A binding site made entirely of helices poses a particular chemical problem: its backbone is largely tied up in its own hydrogen bonds, so a binder has to work mostly with side chains. On this target, a sequence from a rosid valine--tRNA ligase that may represent a single domain, those side chains mix nonpolar groups that favor burial with charges that are costly to strip of water. The binder was a nanobody. All structures and binding effects described here were computed, not measured.

Target sequence: MVDVSAEVQRLSKRLSKMQKEYDGFIAQLSSPNFVEKAPEDVVRGVREKAAEAEEKITLTKNRLEFLKSNVLVSK

Starting nanobody: QVQLQESGGGLVQAGGSLRLSCAASGGTFSLNNMGWFRQAPGKEREFVAASSWSLDSTYYADSVRGRFTISRDNAKNTVYLEMNSLKPEDTAVYYCAANTGTLARFLIPEGADFWGQGTQVTVSS

Numbering runs sequentially along each chain, not by an antibody scheme. In the starting model, the nanobody's CDR2 loop placed L55 against target Y22 and E54, and Y59 against target I26. Its CDR3 loop covered target L29, R47, A50 and A51 and made backbone hydrogen bonds to target E54. This design began as the current lead.

Trial 1, A104Y in CDR3, left predicted affinity about the same. The tyrosine kept alanine's packing against target A50 and A51 and its backbone hydrogen bond to E54, and added one to target Y22. Binder L55 and L103 also gained contacts, while I108 lost target R47. These shifts brought no net advantage, and alanine stayed.

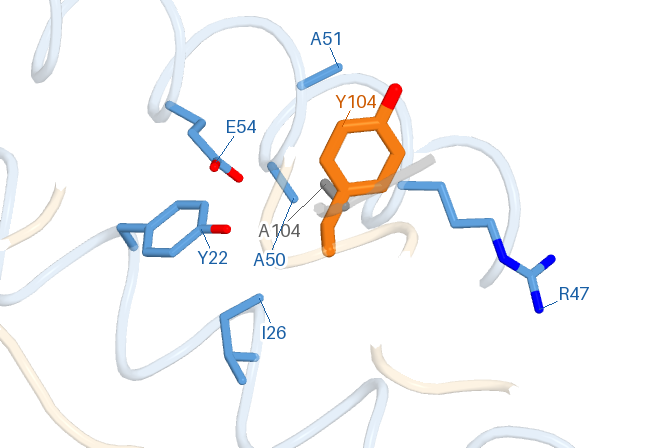
A104Y beside target Y22, A50, A51 and E54, with the old side chain in gray, the new one in orange and target residues in blue. Only one of the repeated predictions is pictured each time, with dashes for its possible hydrogen bonds; a bond that most other predictions lack is treated as absent in the text.

Trial 2, A104F, was predicted to diminish binding sharply. Where alanine had rested against target A50 and A51, the variant had no reliable placement. Since the larger tyrosine had been tolerated, bulk alone could not explain this.

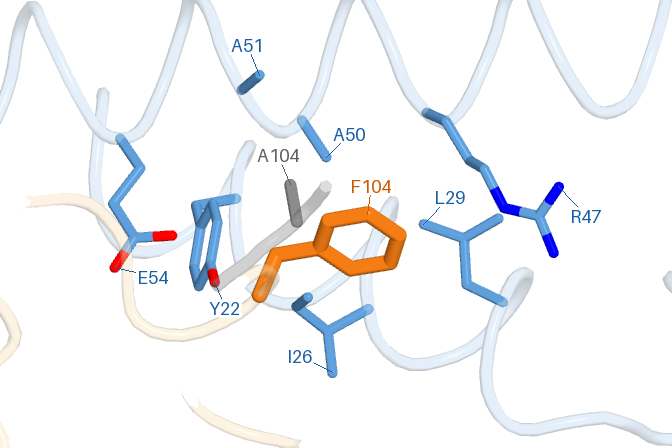
A104F with target Y22, L29, A50, A51 and E54.

In trial 3, S54G/L55I in CDR2, predicted affinity decreased. Binder S54 had only grazed target E54, whereas L55 had packed against both Y22 and E54, and the variant's binding mode was uncertain. Either glycine's flexibility or isoleucine's branching near the backbone might have unsettled the loop.

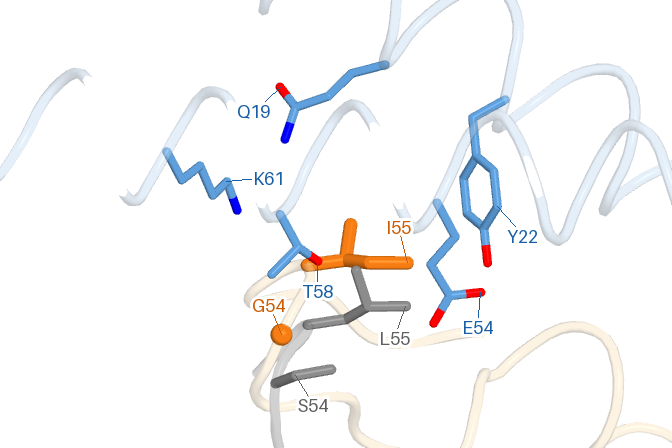
S54G/L55I with target Y22, E54, T58 and K61.

Trial 4, D56R/I108Q, was expected to enhance affinity, and the variant became the current lead. Binder D56 had lacked a consistent partner, but arginine, longer and opposite in charge, formed a salt bridge with target E65. Q108 preserved isoleucine's packing against target R47 and added a hydrogen bond, as suits an amide beside a guanidinium group. Binder L55 also gained a backbone hydrogen bond to target K61. Either mutation could have supplied the benefit.

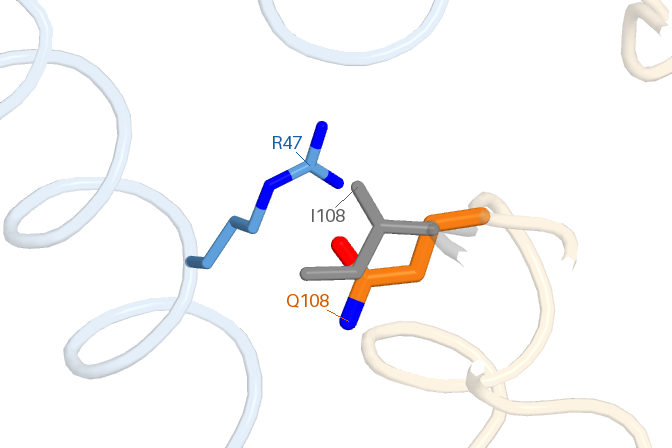
I108Q beside target R47.

With L55G/T102K in trial 5, the modelled interaction became much weaker. No dependable pose emerged. Glycine removed the side chain that had covered target Y22, E54 and I57, while lysine replaced a compact threonine lying against target E54. Lost packing was a plausible cause, although the lysine may have contributed.

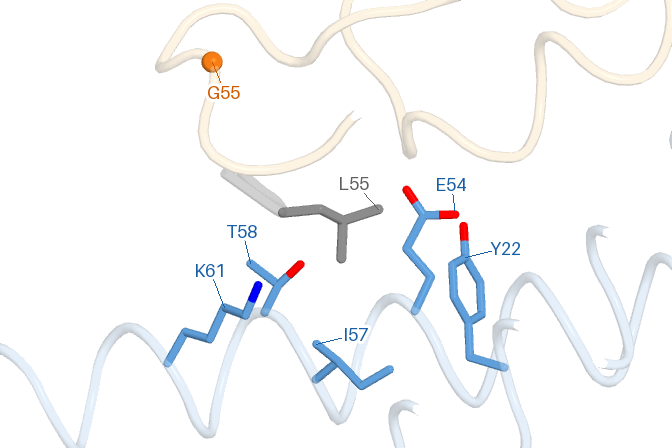
L55G, overlaid on the earlier design's pose, with target Y22, E54, I57 and K61.

Trial 6, T102L/A104D, was expected to reduce affinity greatly, and the variant could not be placed with confidence. Both original residues had contacted target E54. An aspartate near that glutamate and the nonpolar target A50 and A51 would probably suffer both repulsion and desolvation, but its effect could not be separated from the leucine's.

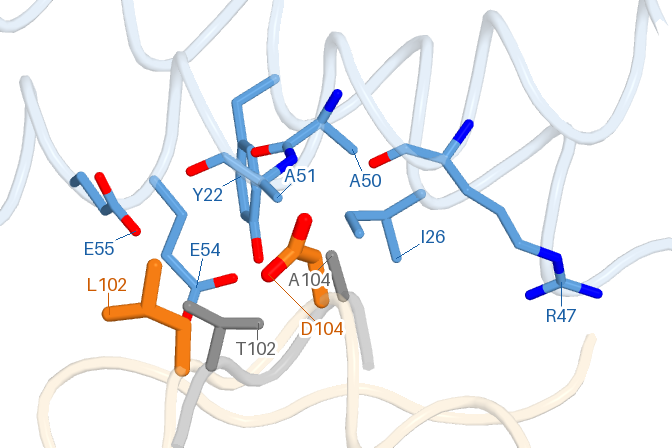
T102L/A104D, overlaid on the earlier design's pose, with target A50, A51, E54 and E55.

Trial 7, S57E/L107V, was predicted to boost binding greatly, and both mutations joined the current lead. Serine had scarcely reached target K61, whereas glutamate formed a salt bridge with it. At binder position 107, the shorter valine packed against target L29 and S30 instead of I26 and L29. Binder framework residue F47 also met target S30, and Y59 hydrogen-bonded to target Q19, while A104 and Q108 lost their packing against target A51 and R47, respectively. This suggested that the nanobody had settled a little differently on the helices.

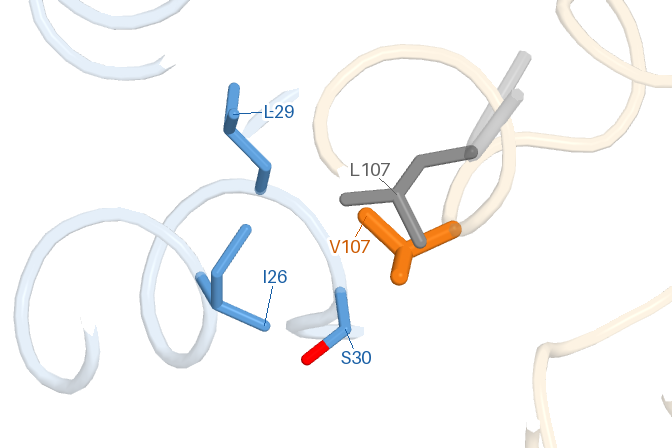
L107V with target I26, L29 and S30.

In trial 8, the A104I/E110S variant was predicted to bind more weakly. Isoleucine retained alanine's contacts and also reached target I26 and L29, while binder position 110 had no persistent partner before or after. The contacts did not explain the decline.

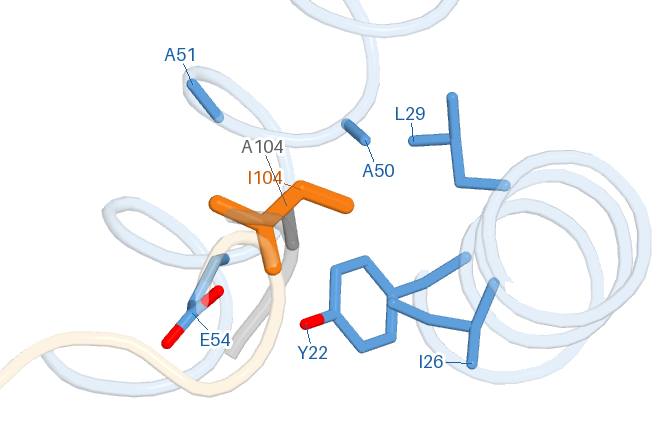
A104I with target I26, L29, A50 and E54.

Trial 9, A104M/V107T, lowered predicted affinity. Methionine extended alanine's packing from target A50 to L29, R47 and A51. Threonine exchanged valine's contact with target S30 for I26, and binder Q108 lost its hydrogen bond to target R47. Placing a hydroxyl against target I26 and L29 may have been costly, though neither mutation was tested alone.

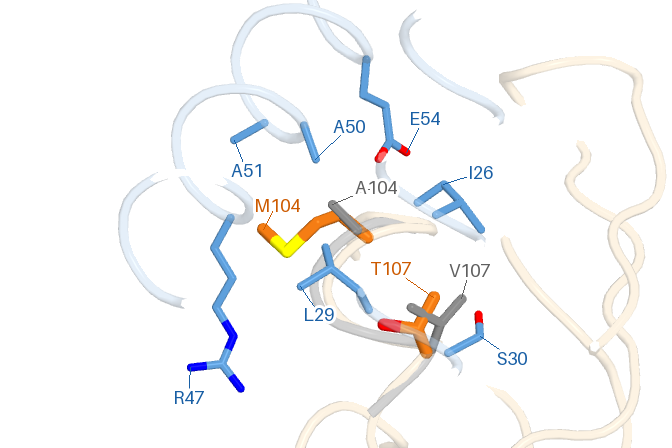
A104M/V107T with target I26, L29, S30, R47, A50 and A51.

Trial 10, S54Y, made no appreciable difference to predicted binding and was not kept. Tyrosine, like serine, merely brushed target T58, so the added ring apparently found little to bury.

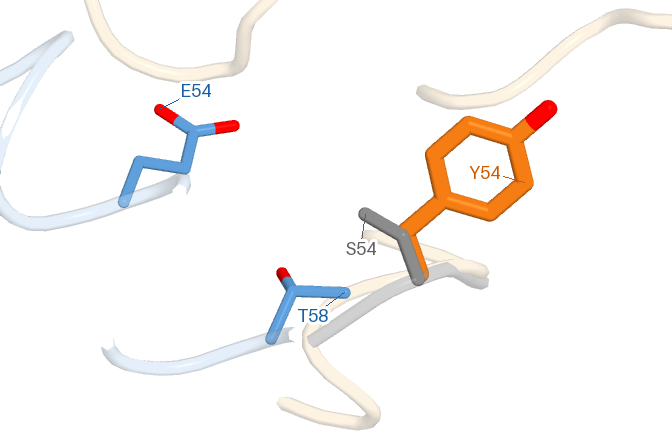
S54Y near target E54 and T58.

In trial 11, the A104F variant was predicted to bind more tightly and became the current lead. Phenylalanine kept alanine's contacts with target A50 and E54, added packing against L29 and A51, and gained a backbone hydrogen bond to target Y22. A flat, nonpolar ring seemed well suited to this patch of leucine and alanines. The same mutation had fared very poorly in trial 2, so the mutations adopted since then had presumably changed how it fitted. Shortening nearby binder residue 107 was one possible reason.

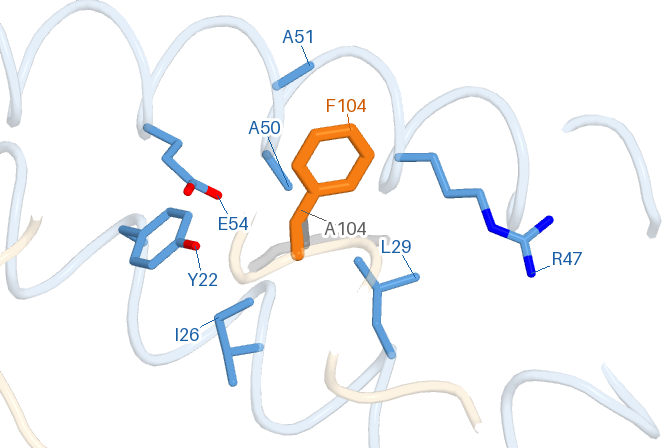
A104F with target Y22, I26, L29, A50, A51 and E54.

Trial 12, E57S/T100I, left the modelled interaction about as strong as before, and the current lead stood. Serine gave up glutamate's salt bridge with target K61 and its packing against Q19, and binder Y59 lost target I26. Binder position 100 made no lasting contact in either form. The salt bridge thus looked dispensable here, hinting that L107V had mattered more in trial 7, without proving it.

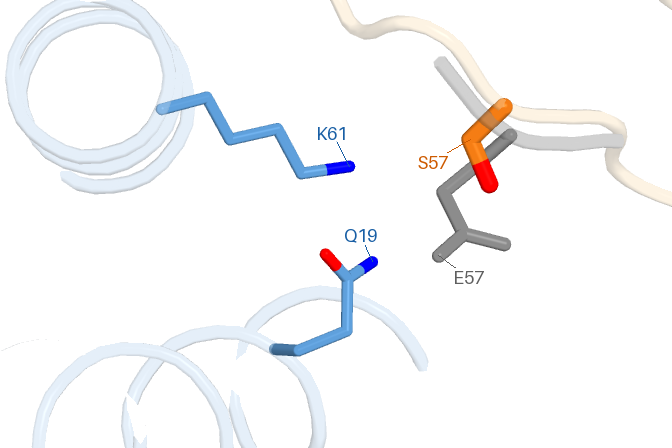
E57S with target Q19 and K61.

With W53R/T100I in trial 13, predicted affinity was essentially unchanged, and the pair was not adopted. Neither binder position engaged the target consistently before or after. Binder Y59 again lost its packing against target I26, at no evident cost.

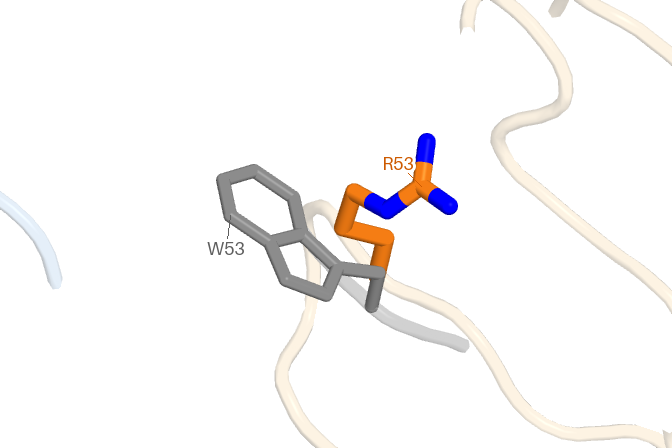
W53R, with no target residue near enough to be drawn.

Trial 14, W53R alone, was predicted to diminish binding severely, and no trustworthy pose was found. The tryptophan had no stable target contact, so the interface explained neither this loss nor its absence when T100I was present. An effect on loop conformation was conceivable, as was uncertainty in the prediction itself.

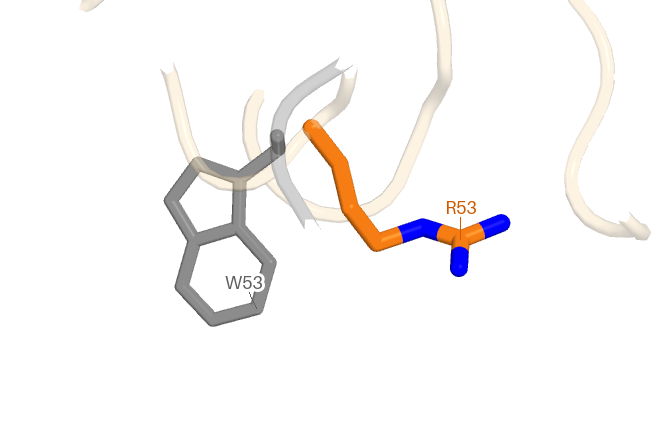
W53R, overlaid on the earlier design's pose, with no target residue close enough to show.

In trial 15, F104L, predicted affinity fell steeply. Leucine still packed against target A50 and A51 and kept the backbone hydrogen bond to E54, but lost the contacts with target L29 and Y22. Binder V107 also lost target L29 and Y59 lost target I26, although Q108 regained packing against target R47. Hydrophobicity alone seemed insufficient, and the ring's reach and shape probably mattered in this background.

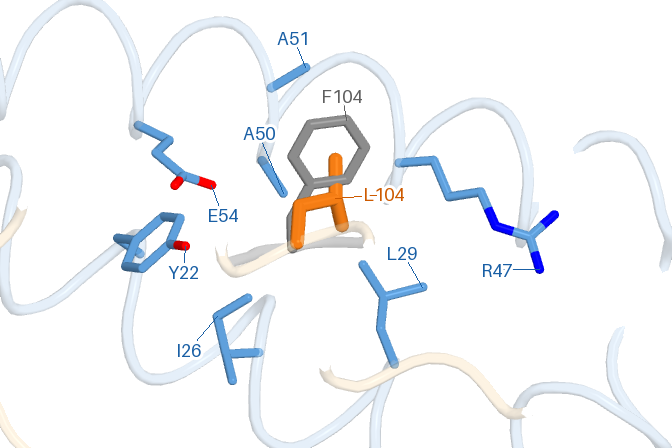
F104L with target Y22, L29, A50, A51 and E54.

Trial 16, L55T/Q108Y, made the modelled interaction far weaker and left the pose unresolved. Threonine put a shorter, polar side chain where leucine had covered target Y22, E54 and I57. Binder Q108 by then only skimmed target L29, V35 and R47, so it had little to lose, though a bulky tyrosine could have caused trouble of its own.

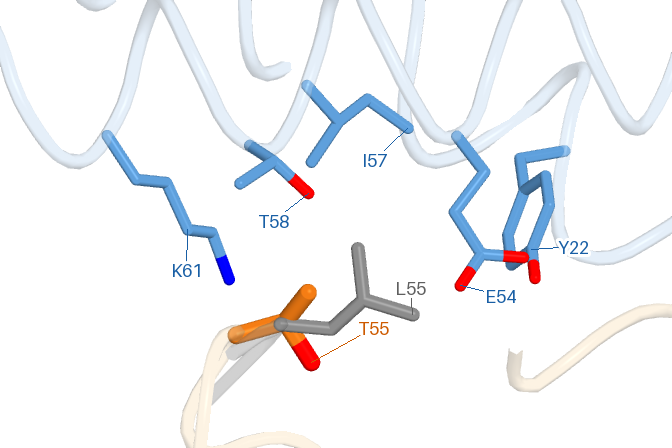
L55T, overlaid on the earlier design's pose, with target Y22, E54, I57 and K61.

Trial 17, L55T/Y59L, was expected to reduce affinity markedly, again without a credible pose. Binder Y59 had hydrogen-bonded to target Q19 and packed against Y22 and I26, a combination that a leucine side chain cannot provide. L55T was the common suspect in this trial and the previous one, but was never isolated.

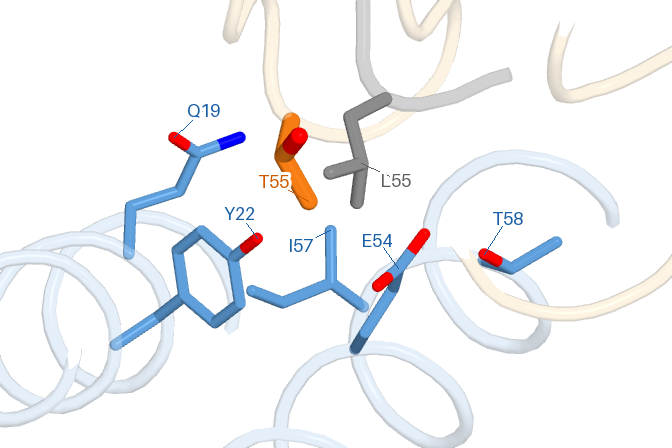
L55T with target Q19, Y22, E54, I57 and T58.

In trial 18, the L55F variant was predicted to bind much more weakly. Phenylalanine retained leucine's packing against target Y22, E54 and I57 and the backbone hydrogen bond to K61. Binder R56 lost its packing against target K61, while V107 gained target I26. Such modest changes hardly accounted for so large a drop, though the rigid ring may have fitted the same neighbors less well.

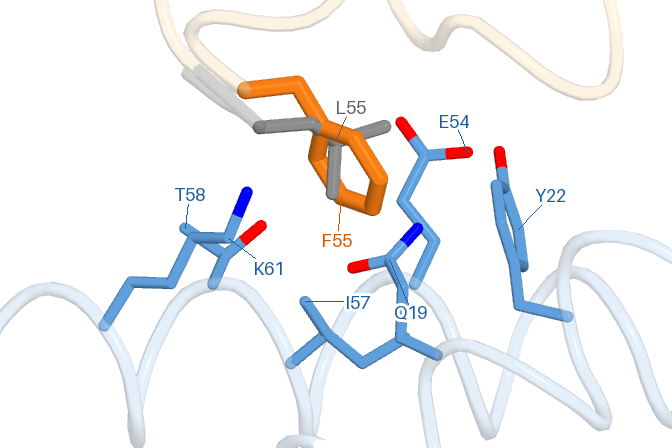
L55F with target Y22, E54, I57 and K61.

Trial 19, T100I, had no clear effect on predicted affinity and was not retained. Neither side chain held a contact with the target, and the loss of binder Y59's packing against target I26 was once more tolerated. This supported the reading that E57S had itself been roughly neutral in trial 12.

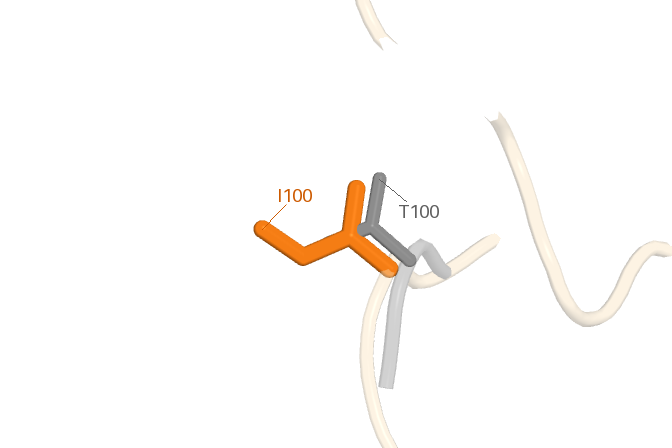
T100I, with no target residue close enough to be drawn.

The best design overall was the one from trial 11, carrying D56R/S57E/A104F/L107V/I108Q. It was predicted to bind far more tightly than the starting nanobody, and its interface was modelled with confidence.

Final nanobody: QVQLQESGGGLVQAGGSLRLSCAASGGTFSLNNMGWFRQAPGKEREFVAASSWSLRETYYADSVRGRFTISRDNAKNTVYLEMNSLKPEDTAVYYCAANTGTLFRFVQPEGADFWGQGTQVTVSS

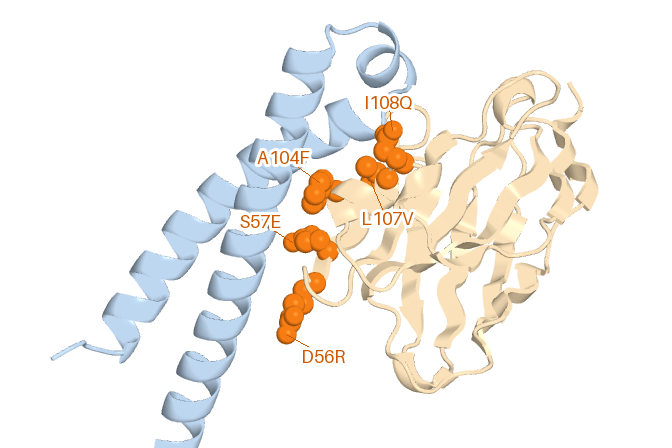
The whole final complex, with the target in pale blue, the binder in pale orange and the side chains that differ from the start as orange spheres.

For this target, the predictions favored closely fitted nonpolar contacts from both CDR2 and CDR3. At binder position 55 they favored leucine against target Y22, E54 and I57, and every variant that replaced it fared worse. At position 104 they favored phenylalanine over target L29, A50 and A51, but only once the earlier mutations were present, including a compact valine at 107 against target L29 and S30. Binder Y59 supplied a ring for target Y22 and a hydrogen bond for Q19, binder F47 lay against target S30, and the backbone at binder positions 103 and 104 hydrogen-bonded to target E54.

Around that core, the favored design paired binder R56 with target E65 and binder E57 with target K61. The former was never tested alone and the latter appeared dispensable, while binder Q108 ended with little direct role. The predictions argued against phenylalanine at binder position 55, leucine at 104 and W53R on its own. Less certainly, because the mutations came in pairs, they disfavored small or polar residues at 55, an acid at 104, a hydroxyl at 107 and the loss of Y59. Extra contacts did not reliably raise predicted affinity, which seemed to depend more on each side chain's shape and on the binder residues around it.